Sequence changes in a minibinder against ribonuclease P protein component 2

The target is ribonuclease P protein component 2 from a Candidatus Bathyarchaeota archaeon.

Target sequence: MPVRGTGRRYLAISLDGGDAYSEQEVSDALYQAVRELFGYFGVSGLQPRLIEYDEETRKGIVRCSRSHTREMRAALALITEISNNDAAVRVTGASGTIKSLKANAASK

Starting binder sequence: NEYPEERRPYLEALMSVLDDPEDGKTAQKKEIEELEKKPPETKEGQIMGYKILRAAANIIGEPAMAKRISKKIKELQ

Co-folded model of the target and the binder:
Amino acid sequence: MPVRGTGRRYLAISLDGGDAYSEQEVSDALYQAVRELFGYFGVSGLQPRLIEYDEETRKGIVRCSRSHTREMRAALALITEISNNDAAVRVTGASGTIKSLKANAASK
Amino acid sequence: NEYPEERRPYLEALMSVLDDPEDGKTAQKKEIEELEKKPPETKEGQIMGYKILRAAANIIGEPAMAKRISKKIKELQ
Repeated sequence: MPVRGTGRRYLAISLDGGDAYSEQEVSDALYQAVRELFGYFGVSGLQPRLIEYDEETRKGIVRCSRSHTREMRAALALITEISNNDAAVRVTGASGTIKSLKANAASK
Repeated sequence: NEYPEERRPYLEALMSVLDDPEDGKTAQKKEIEELEKKPPETKEGQIMGYKILRAAANIIGEPAMAKRISKKIKELQ
């Protein structure tokens, strides 16, 4: 059962550089960055997950534990390559819900 | 316990930058430079520390610093 303070946070991301990457490649890179930076215990705490990723626009949504949003941003900032090609991940928004996150992106 | 203690100052520097990349930039740059001078004991720790500092340098818009740090990483690999 969830307890108070175990909520989720959704981060809008945009990938720069390199070739087009599959959703699975981005997911693997995300998981690897968290594991490399924080270890397997950190993976359990952060609960990182790529919720969606559009290969054409290179935009996606990452979910993590609300209490570890800072750590999640740090892991994303460390990603400099995916499948041996240059990449960079920028966080372009953060919200407690996917609906709010997408509404903010659409306001441009 | 898979998380090396020596990594904490580097992570705190990066997280501080991510919290407010536009405020305190001069102090943030100075902290990155100070941490760059105090590498961990192991090659693996040094590489990870530099990767964290490079990320911080990119966030605060210091491309020359990021390039310099990338060079140090390549020399260790």

All structures and binding effects here are computed, and experiments might show something different.

Round 1. The change p.Met48Ala shortens a side chain in binder helix 3 that rests against target Glu36. Versus the starting design, the variant is predicted to bind far worse. Ala48 makes no lasting contact, and binder Arg7 loses its hydrogen bond to the backbone of target Leu37. A methyl group is probably too short to bridge the gap to the target. Met48 stays.

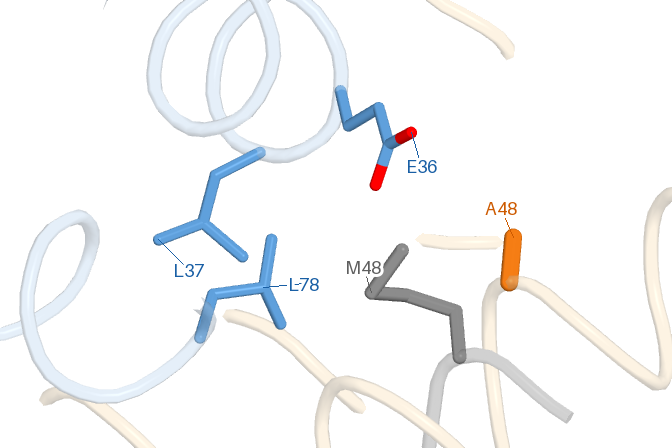
The p.Met48Ala site with target Glu36, Leu37 and Leu78, showing the old side chain in gray, the new one in orange and target residues in blue. Throughout, dashed lines are the polar contacts of just the one model drawn; the text goes by what most predictions agree on, which may be fewer bonds.

Round 2. In the binder's N-terminal loop, p.Glu2Phe replaces a glutamate that only grazes target Gly39, Tyr40 and Phe41. With this change, the predictions show tighter binding. Phe2 lies against target Phe38, Phe41, Gly42, Gly45, Leu46 and His68, while binder Leu18 gains contact with target Ala77. The glycines likely leave room for a ring on a largely nonpolar surface ill suited to a carboxylate. This becomes the best design so far.

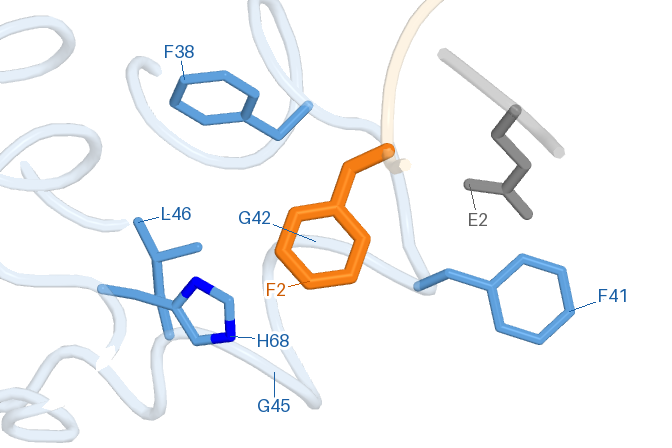
The p.Glu2Phe site with target Phe38, Phe41, Gly42, Gly45, Leu46 and His68, the old binder laid onto the new pose.

Round 3. Binder Arg7, in helix 1, hydrogen-bonds to the backbone of target Leu37. The change p.Arg7Phe likely makes a looser binder than the best design so far. Phe7 finds no steady partner, and binder Leu18 slips off target Ala77. The site appears to need a hydrogen-bond donor, which a phenyl ring cannot supply. Arg7 is retained.

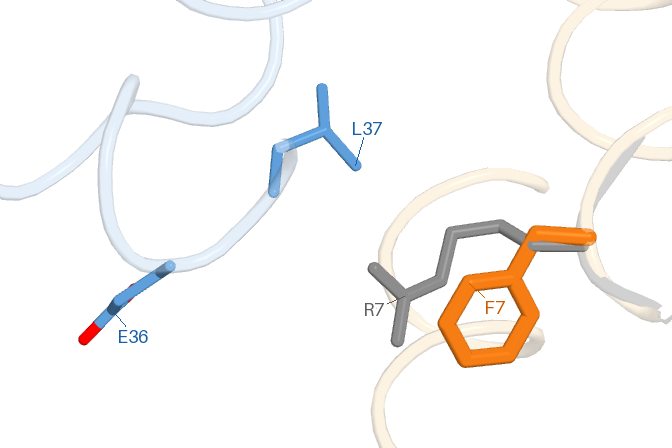
The p.Arg7Phe site with target Glu36 and Leu37.

Round 4. The pair p.Leu18Met/p.Ile52Phe alters binder helices 1 and 3. Leu18 touches target Arg73, Ala74 and Ala77, with a backbone hydrogen bond to Arg73, and Ile52 touches target Leu37 and Leu78. Predicted affinity falls sharply relative to the best design so far. Met18 keeps only the packing against Arg73 and Ala74, Phe52 reaches both leucines, and binder Leu11 leaves target Leu37. Either new shape could disturb the fit, and neither is adopted.

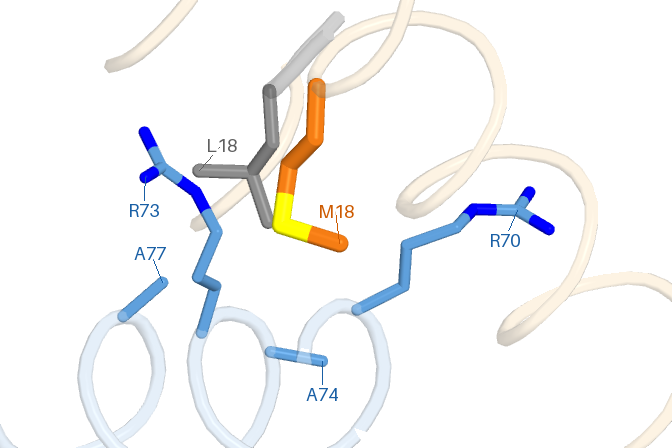
The p.Leu18Met site with target Arg70, Arg73, Ala74 and Ala77.

Round 5. The pair p.Tyr3Val/p.Asp19Gln replaces a binder loop residue lying on target Phe38 and a helix 1 residue that forms a salt bridge with target Arg70. Versus the best design so far, it is predicted to bind about equally well. Val3 still meets Phe38, but Gln19 has no lasting contact and binder Leu18 loses target Ala77. Unless the changes offset each other, both the tyrosine ring and the salt bridge seem dispensable. The pair is not carried forward.

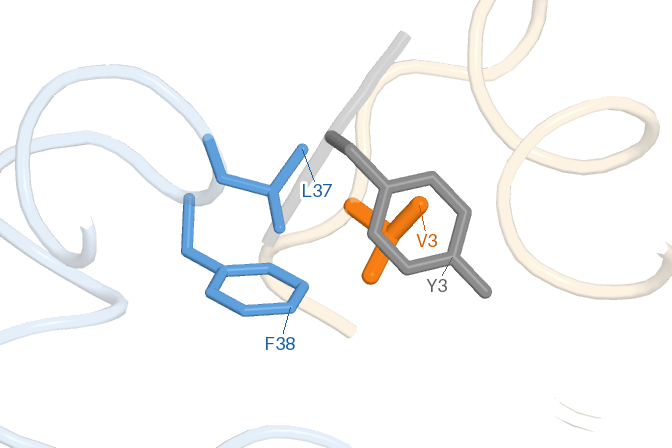
The p.Tyr3Val site with target Leu37 and Phe38.

Round 6. In p.Ala13Leu/p.Ile52Leu, binder Ala13 of helix 1 starts with no steady target contact, while Ile52 sits against target Leu37 and Leu78. Introducing the pair gives tighter modelled binding. Leu13 stays clear of the target and Leu52 keeps the same partners. Binder Leu14 gains target Ala77 and binder Met48 gains target Leu78, although binder Leu11 loses target Leu37. The helices may settle more snugly, but neither change can be credited alone. Both enter the best design so far.

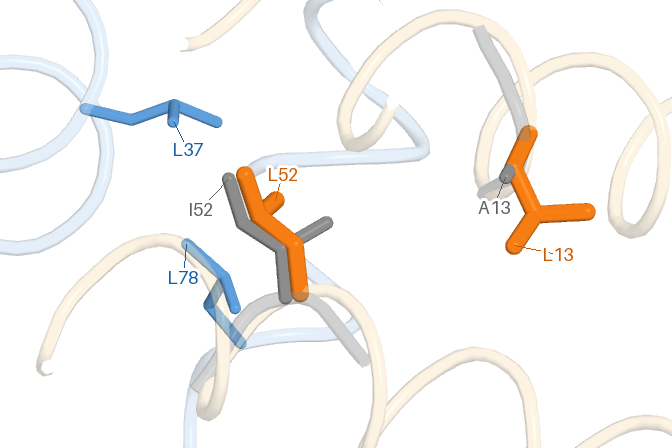
The p.Ala13Leu/p.Ile52Leu changes with target Leu37 and Leu78.

Round 7. The pair p.Phe2Leu/p.Met15Ser alters binder Phe2, which covers the target patch from Phe38 to Leu46 plus His68, and helix 1 Met15, which lies along target Arg70 and Glu71. It likely makes a looser binder than the best design so far. Leu2 touches only target Leu46, His68 and Glu71, and Ser15 just brushes Arg70. Binder Leu18 loses target Ala74, while binder Leu11 regains target Leu37. Reduced nonpolar coverage at either site could be responsible. The pair is dropped.

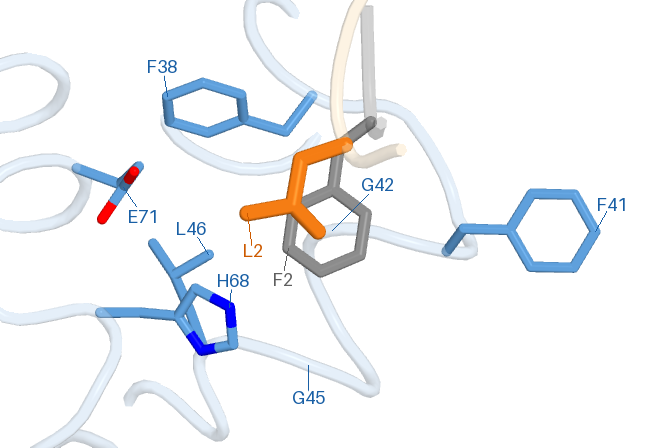
The p.Phe2Leu site with target Phe38, Phe41, Gly42, Gly45, Leu46, His68 and Glu71.

Round 8. The change p.Ala55Tyr enlarges a residue in binder helix 3 that sits against target Ala77. Predicted affinity decreases greatly relative to the best design so far. The complex cannot be modelled with confidence, so no new contacts can be assigned. Two facing alanines suggest closely approaching helices with no room for a tyrosine. Ala55 stays.

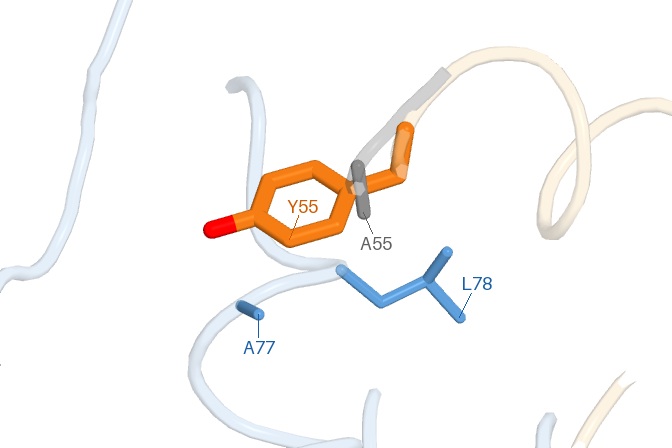
The p.Ala55Tyr site with target Ala77 and Leu78.

Round 9. The pair p.Asp19Ser/p.Lys51Gln replaces binder Asp19 and helix 3 Lys51, which form salt bridges with target Arg70 and Glu36, respectively. Versus the best design so far, it is predicted to bind worse. Ser19 has no steady partner, Gln51 only skims target Leu78, and binder Met48 loses target Glu36 and Leu78. Since round 5 tolerates losing the Asp19 bridge, Lys51 is the likelier cause, though it is not tested alone. Neither change is kept.

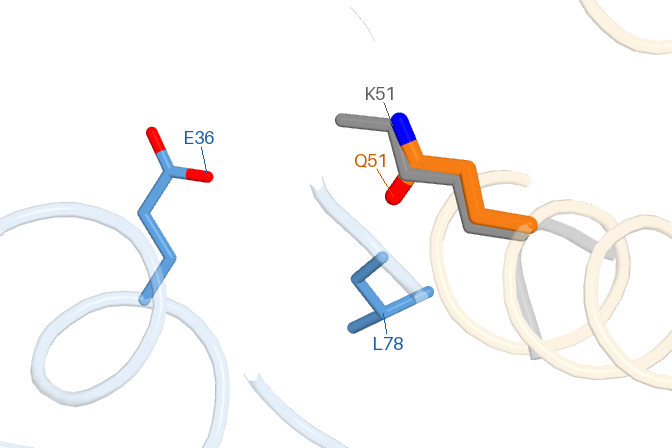
The p.Lys51Gln site with target Glu36 and Leu78.

Round 10. The pair p.Tyr3Gly/p.Leu18Lys alters binder Tyr3, which touches target Phe38, and Leu18, which touches target Arg73, Ala74 and Ala77. With both introduced, the predictions show much looser binding. The binder shifts, neither new residue holds a contact, and binder Phe2 loses target Phe38, Phe41 and Gly42. Glycine may slacken the loop, and lysine brings a positive charge to a nonpolar spot beside Arg73. The pair is discarded.

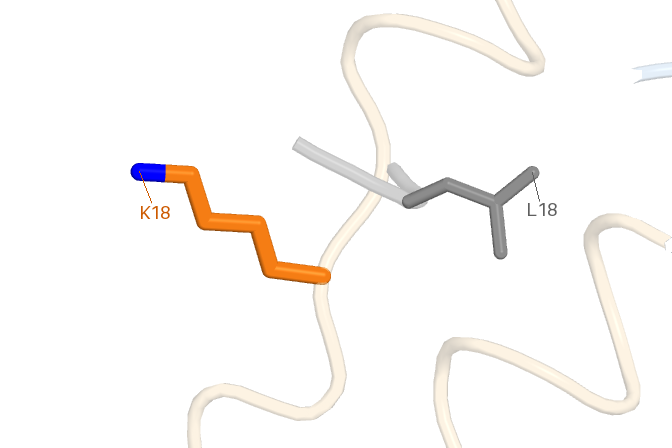
The p.Leu18Lys site, with the old binder laid onto the new pose and no target residue near enough to draw.

Round 11. The change p.Leu18Ala trims the binder side chain that spans target Arg73, Ala74 and Ala77. It likely makes a far looser binder than the best design so far. Ala18 holds none of these contacts, and no others are lost. This points to the leucine's own nonpolar bulk as an anchor, and Leu18 is retained.

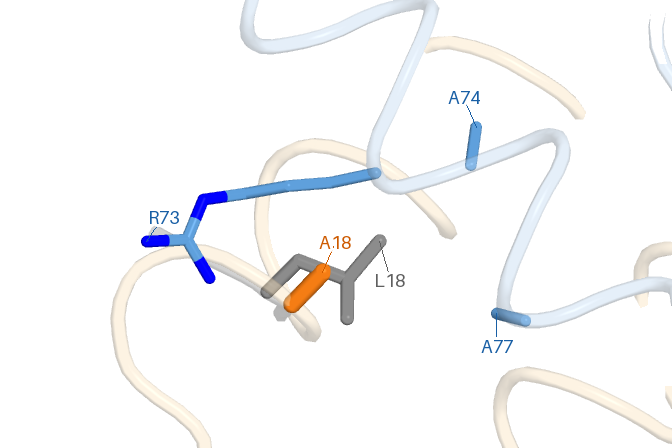
The p.Leu18Ala site with target Arg73, Ala74 and Ala77.

Round 12. The change p.Leu18Ile puts an isomer in place of the binder leucine facing target Arg73, Ala74 and Ala77. Predicted affinity decreases relative to the best design so far. Ile18 reaches Arg73 and Ala74 but misses Ala77. With volume unchanged, branching nearer the backbone probably gives a poorer fit. The change is not kept.

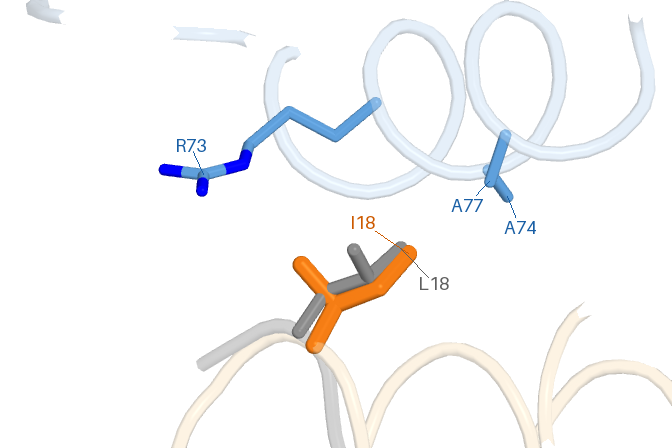
The p.Leu18Ile site with target Arg73, Ala74 and Ala77.

Round 13. The change p.Phe2Met replaces the binder ring lying on target Phe38, Phe41, Gly42, Gly45, Leu46 and His68. Versus the best design so far, the variant is predicted to bind about as well. Met2 gives up Phe41 and Gly45 but keeps the rest. A long, flexible nonpolar chain apparently covers enough of the patch, so a ring is not essential. With no clear gain, Phe2 stays.

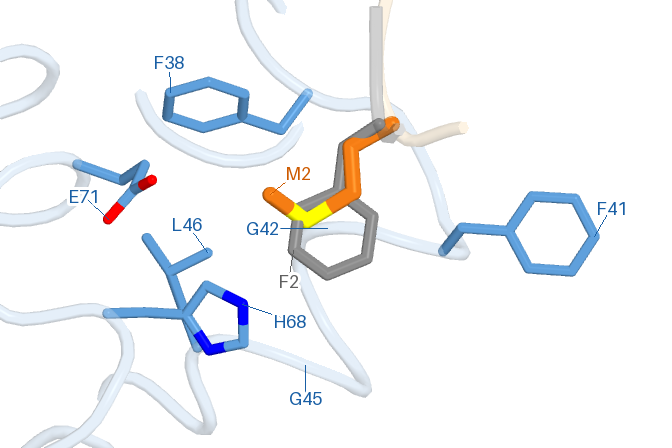
The p.Phe2Met site with target Phe38, Phe41, Gly42, Gly45, Leu46, His68 and Glu71.

Round 14. The change p.Leu18Phe enlarges the binder residue set against target Arg73, Ala74 and Ala77. Introducing it gives looser modelled binding. Phe18 touches Arg73 and Ala74 but not Ala77, while binder Leu11 regains target Leu37. Together with isoleucine, this suggests that the site selects for shape as well as nonpolar character. Leu18 remains.

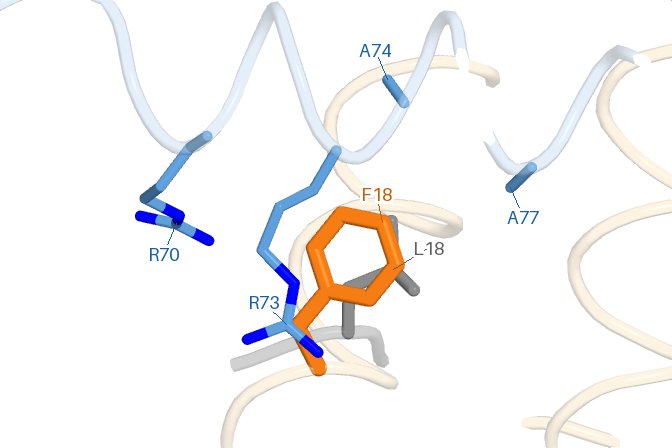
The p.Leu18Phe site with target Arg70, Arg73, Ala74 and Ala77.

Round 15. The pair p.Leu18Ala/p.Leu52Pro replaces two binder leucines, the first on target Arg73, Ala74 and Ala77, the second on target Leu37 and Leu78. It likely makes a much looser binder than the best design so far. Ala18 touches only Arg73, and Pro52 scarcely reaches either leucine. Binder Met48 loses both target leucines and binder Leu14 loses target Ala77, despite new contacts from binder Arg7, Asp19 and Ile59. Proline may distort helix 3, but Ala18 alone already causes a large predicted loss. The pair is dropped.

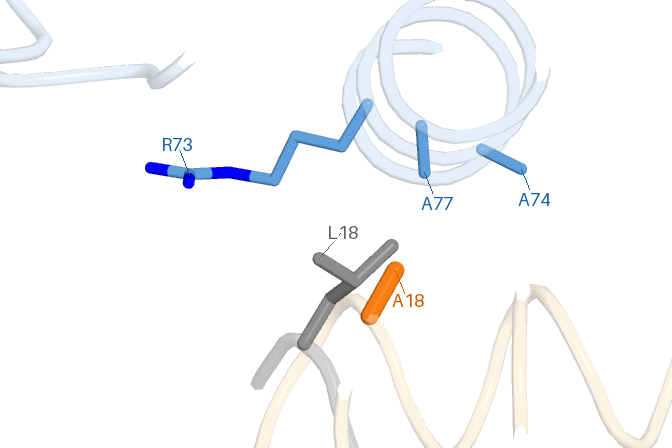
The p.Leu18Ala site with target Arg73, Ala74 and Ala77.

Round 16. The change p.Met15Asp places an acid where the binder methionine lies along target Arg70 and Glu71. Predicted affinity falls relative to the best design so far. Asp15 contacts Arg70 and forms a salt bridge with it, binder Asp19 gains one with target Arg73, and binder Leu11 regains target Leu37. However, the Glu71 contact disappears and binder Leu18 loses target Ala74, as with Ser15 in round 7. The added charge pairs apparently cannot replace methionine's packing. Met15 stays.

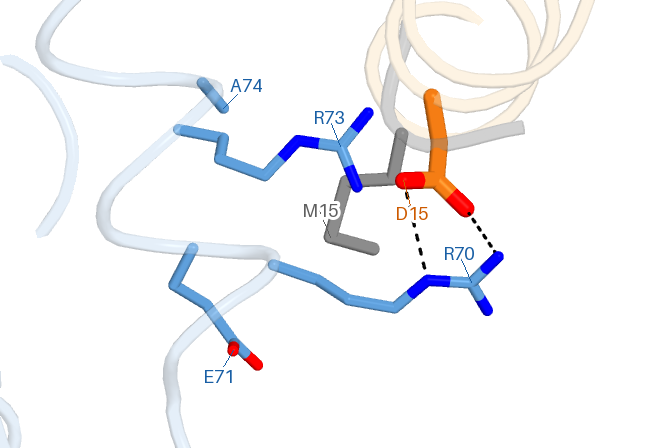
The p.Met15Asp site with target Arg70, Glu71, Arg73 and Ala74.

Round 17. The change p.Leu14Phe enlarges a residue in binder helix 1 that rests on target Ala74 and Ala77. Versus the best design so far, it is predicted to bind far worse. Phe14 keeps both alanines and adds target Leu78, and binder Arg7 and Leu11 also gain contacts. Yet binder Leu18, Met48 and Ala55 lose target Arg73, Leu78 and Ala77, respectively. The ring probably wedges its neighbours away from the target. Leu14 is retained.

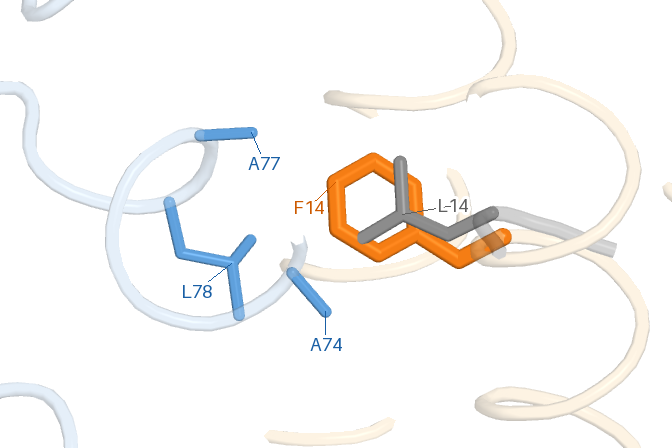
The p.Leu14Phe site with target Ala74, Ala77 and Leu78.

Round 18. The pair p.Phe2Ile/p.Leu52Ile alters binder Phe2, on the target patch around Phe38 and Leu46, and Leu52, on target Leu37 and Leu78. With both introduced, the predictions show looser binding. Ile2 reaches only target Phe38 and Gly42. Ile52 keeps its partners, but the contacts gained in round 6 vanish, binder Leu11 returns to target Leu37, and binder Lys51 loses its salt bridge with target Glu36. This reversal hints that leucine at 52 seats the helices better, although reduced coverage at position 2 could also explain the result. Neither change is kept.

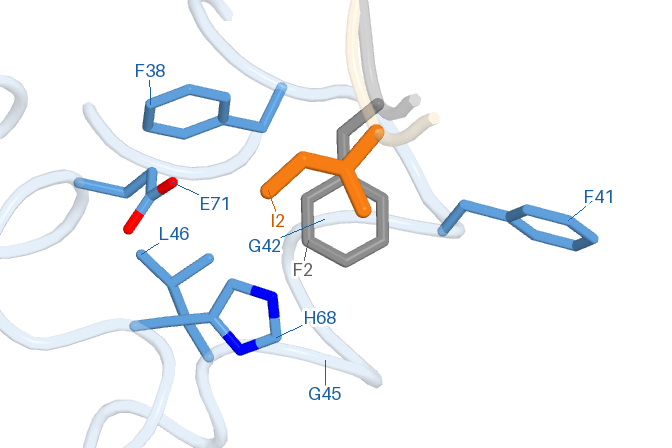
The p.Phe2Ile site with target Phe38, Phe41, Gly42, Gly45, Leu46, His68 and Glu71.

The best design overall is that of round 6, carrying p.Glu2Phe/p.Ala13Leu/p.Ile52Leu. Its interface is modelled with confidence, and it is predicted to bind far better than the starting design.

Final binder sequence: NFYPEERRPYLELLMSVLDDPEDGKTAQKKEIEELEKKPPETKEGQIMGYKLLRAAANIIGEPAMAKRISKKIKELQ

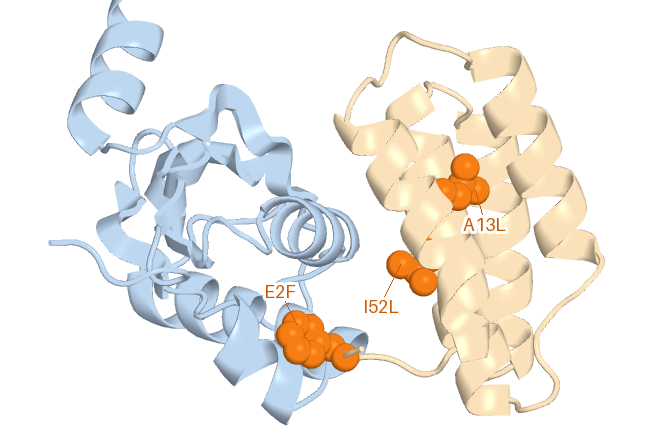
The final complex, with the target in pale blue, the binder in pale orange and side chains that differ from the start as orange spheres.

The predictions favor a binder that lays closely fitted nonpolar side chains across the target's helices. Binder position 2 should cover the patch around target Phe38, Gly42, Leu46 and His68 with phenylalanine or methionine. Leucines at binder positions 14 and 18 suit target Ala74 and Ala77, with Leu18 preferred over every replacement tried. Binder Met15 and Met48 supply reach, Ala55 appears to need its small size, and leucine at 52 suits target Leu37 and Leu78, though its benefit is not separated from that of Leu13.

Among polar contacts, the predictions favor keeping binder Arg7 on the backbone of target Leu37 and probably binder Lys51 beside target Glu36, while the salt bridge from binder Asp19 seems less important. They disfavor aromatic rings at binder positions 7, 14, 18 and 55, shortening Leu18 or Met48, and trading the packing of Met15 for a charge pair.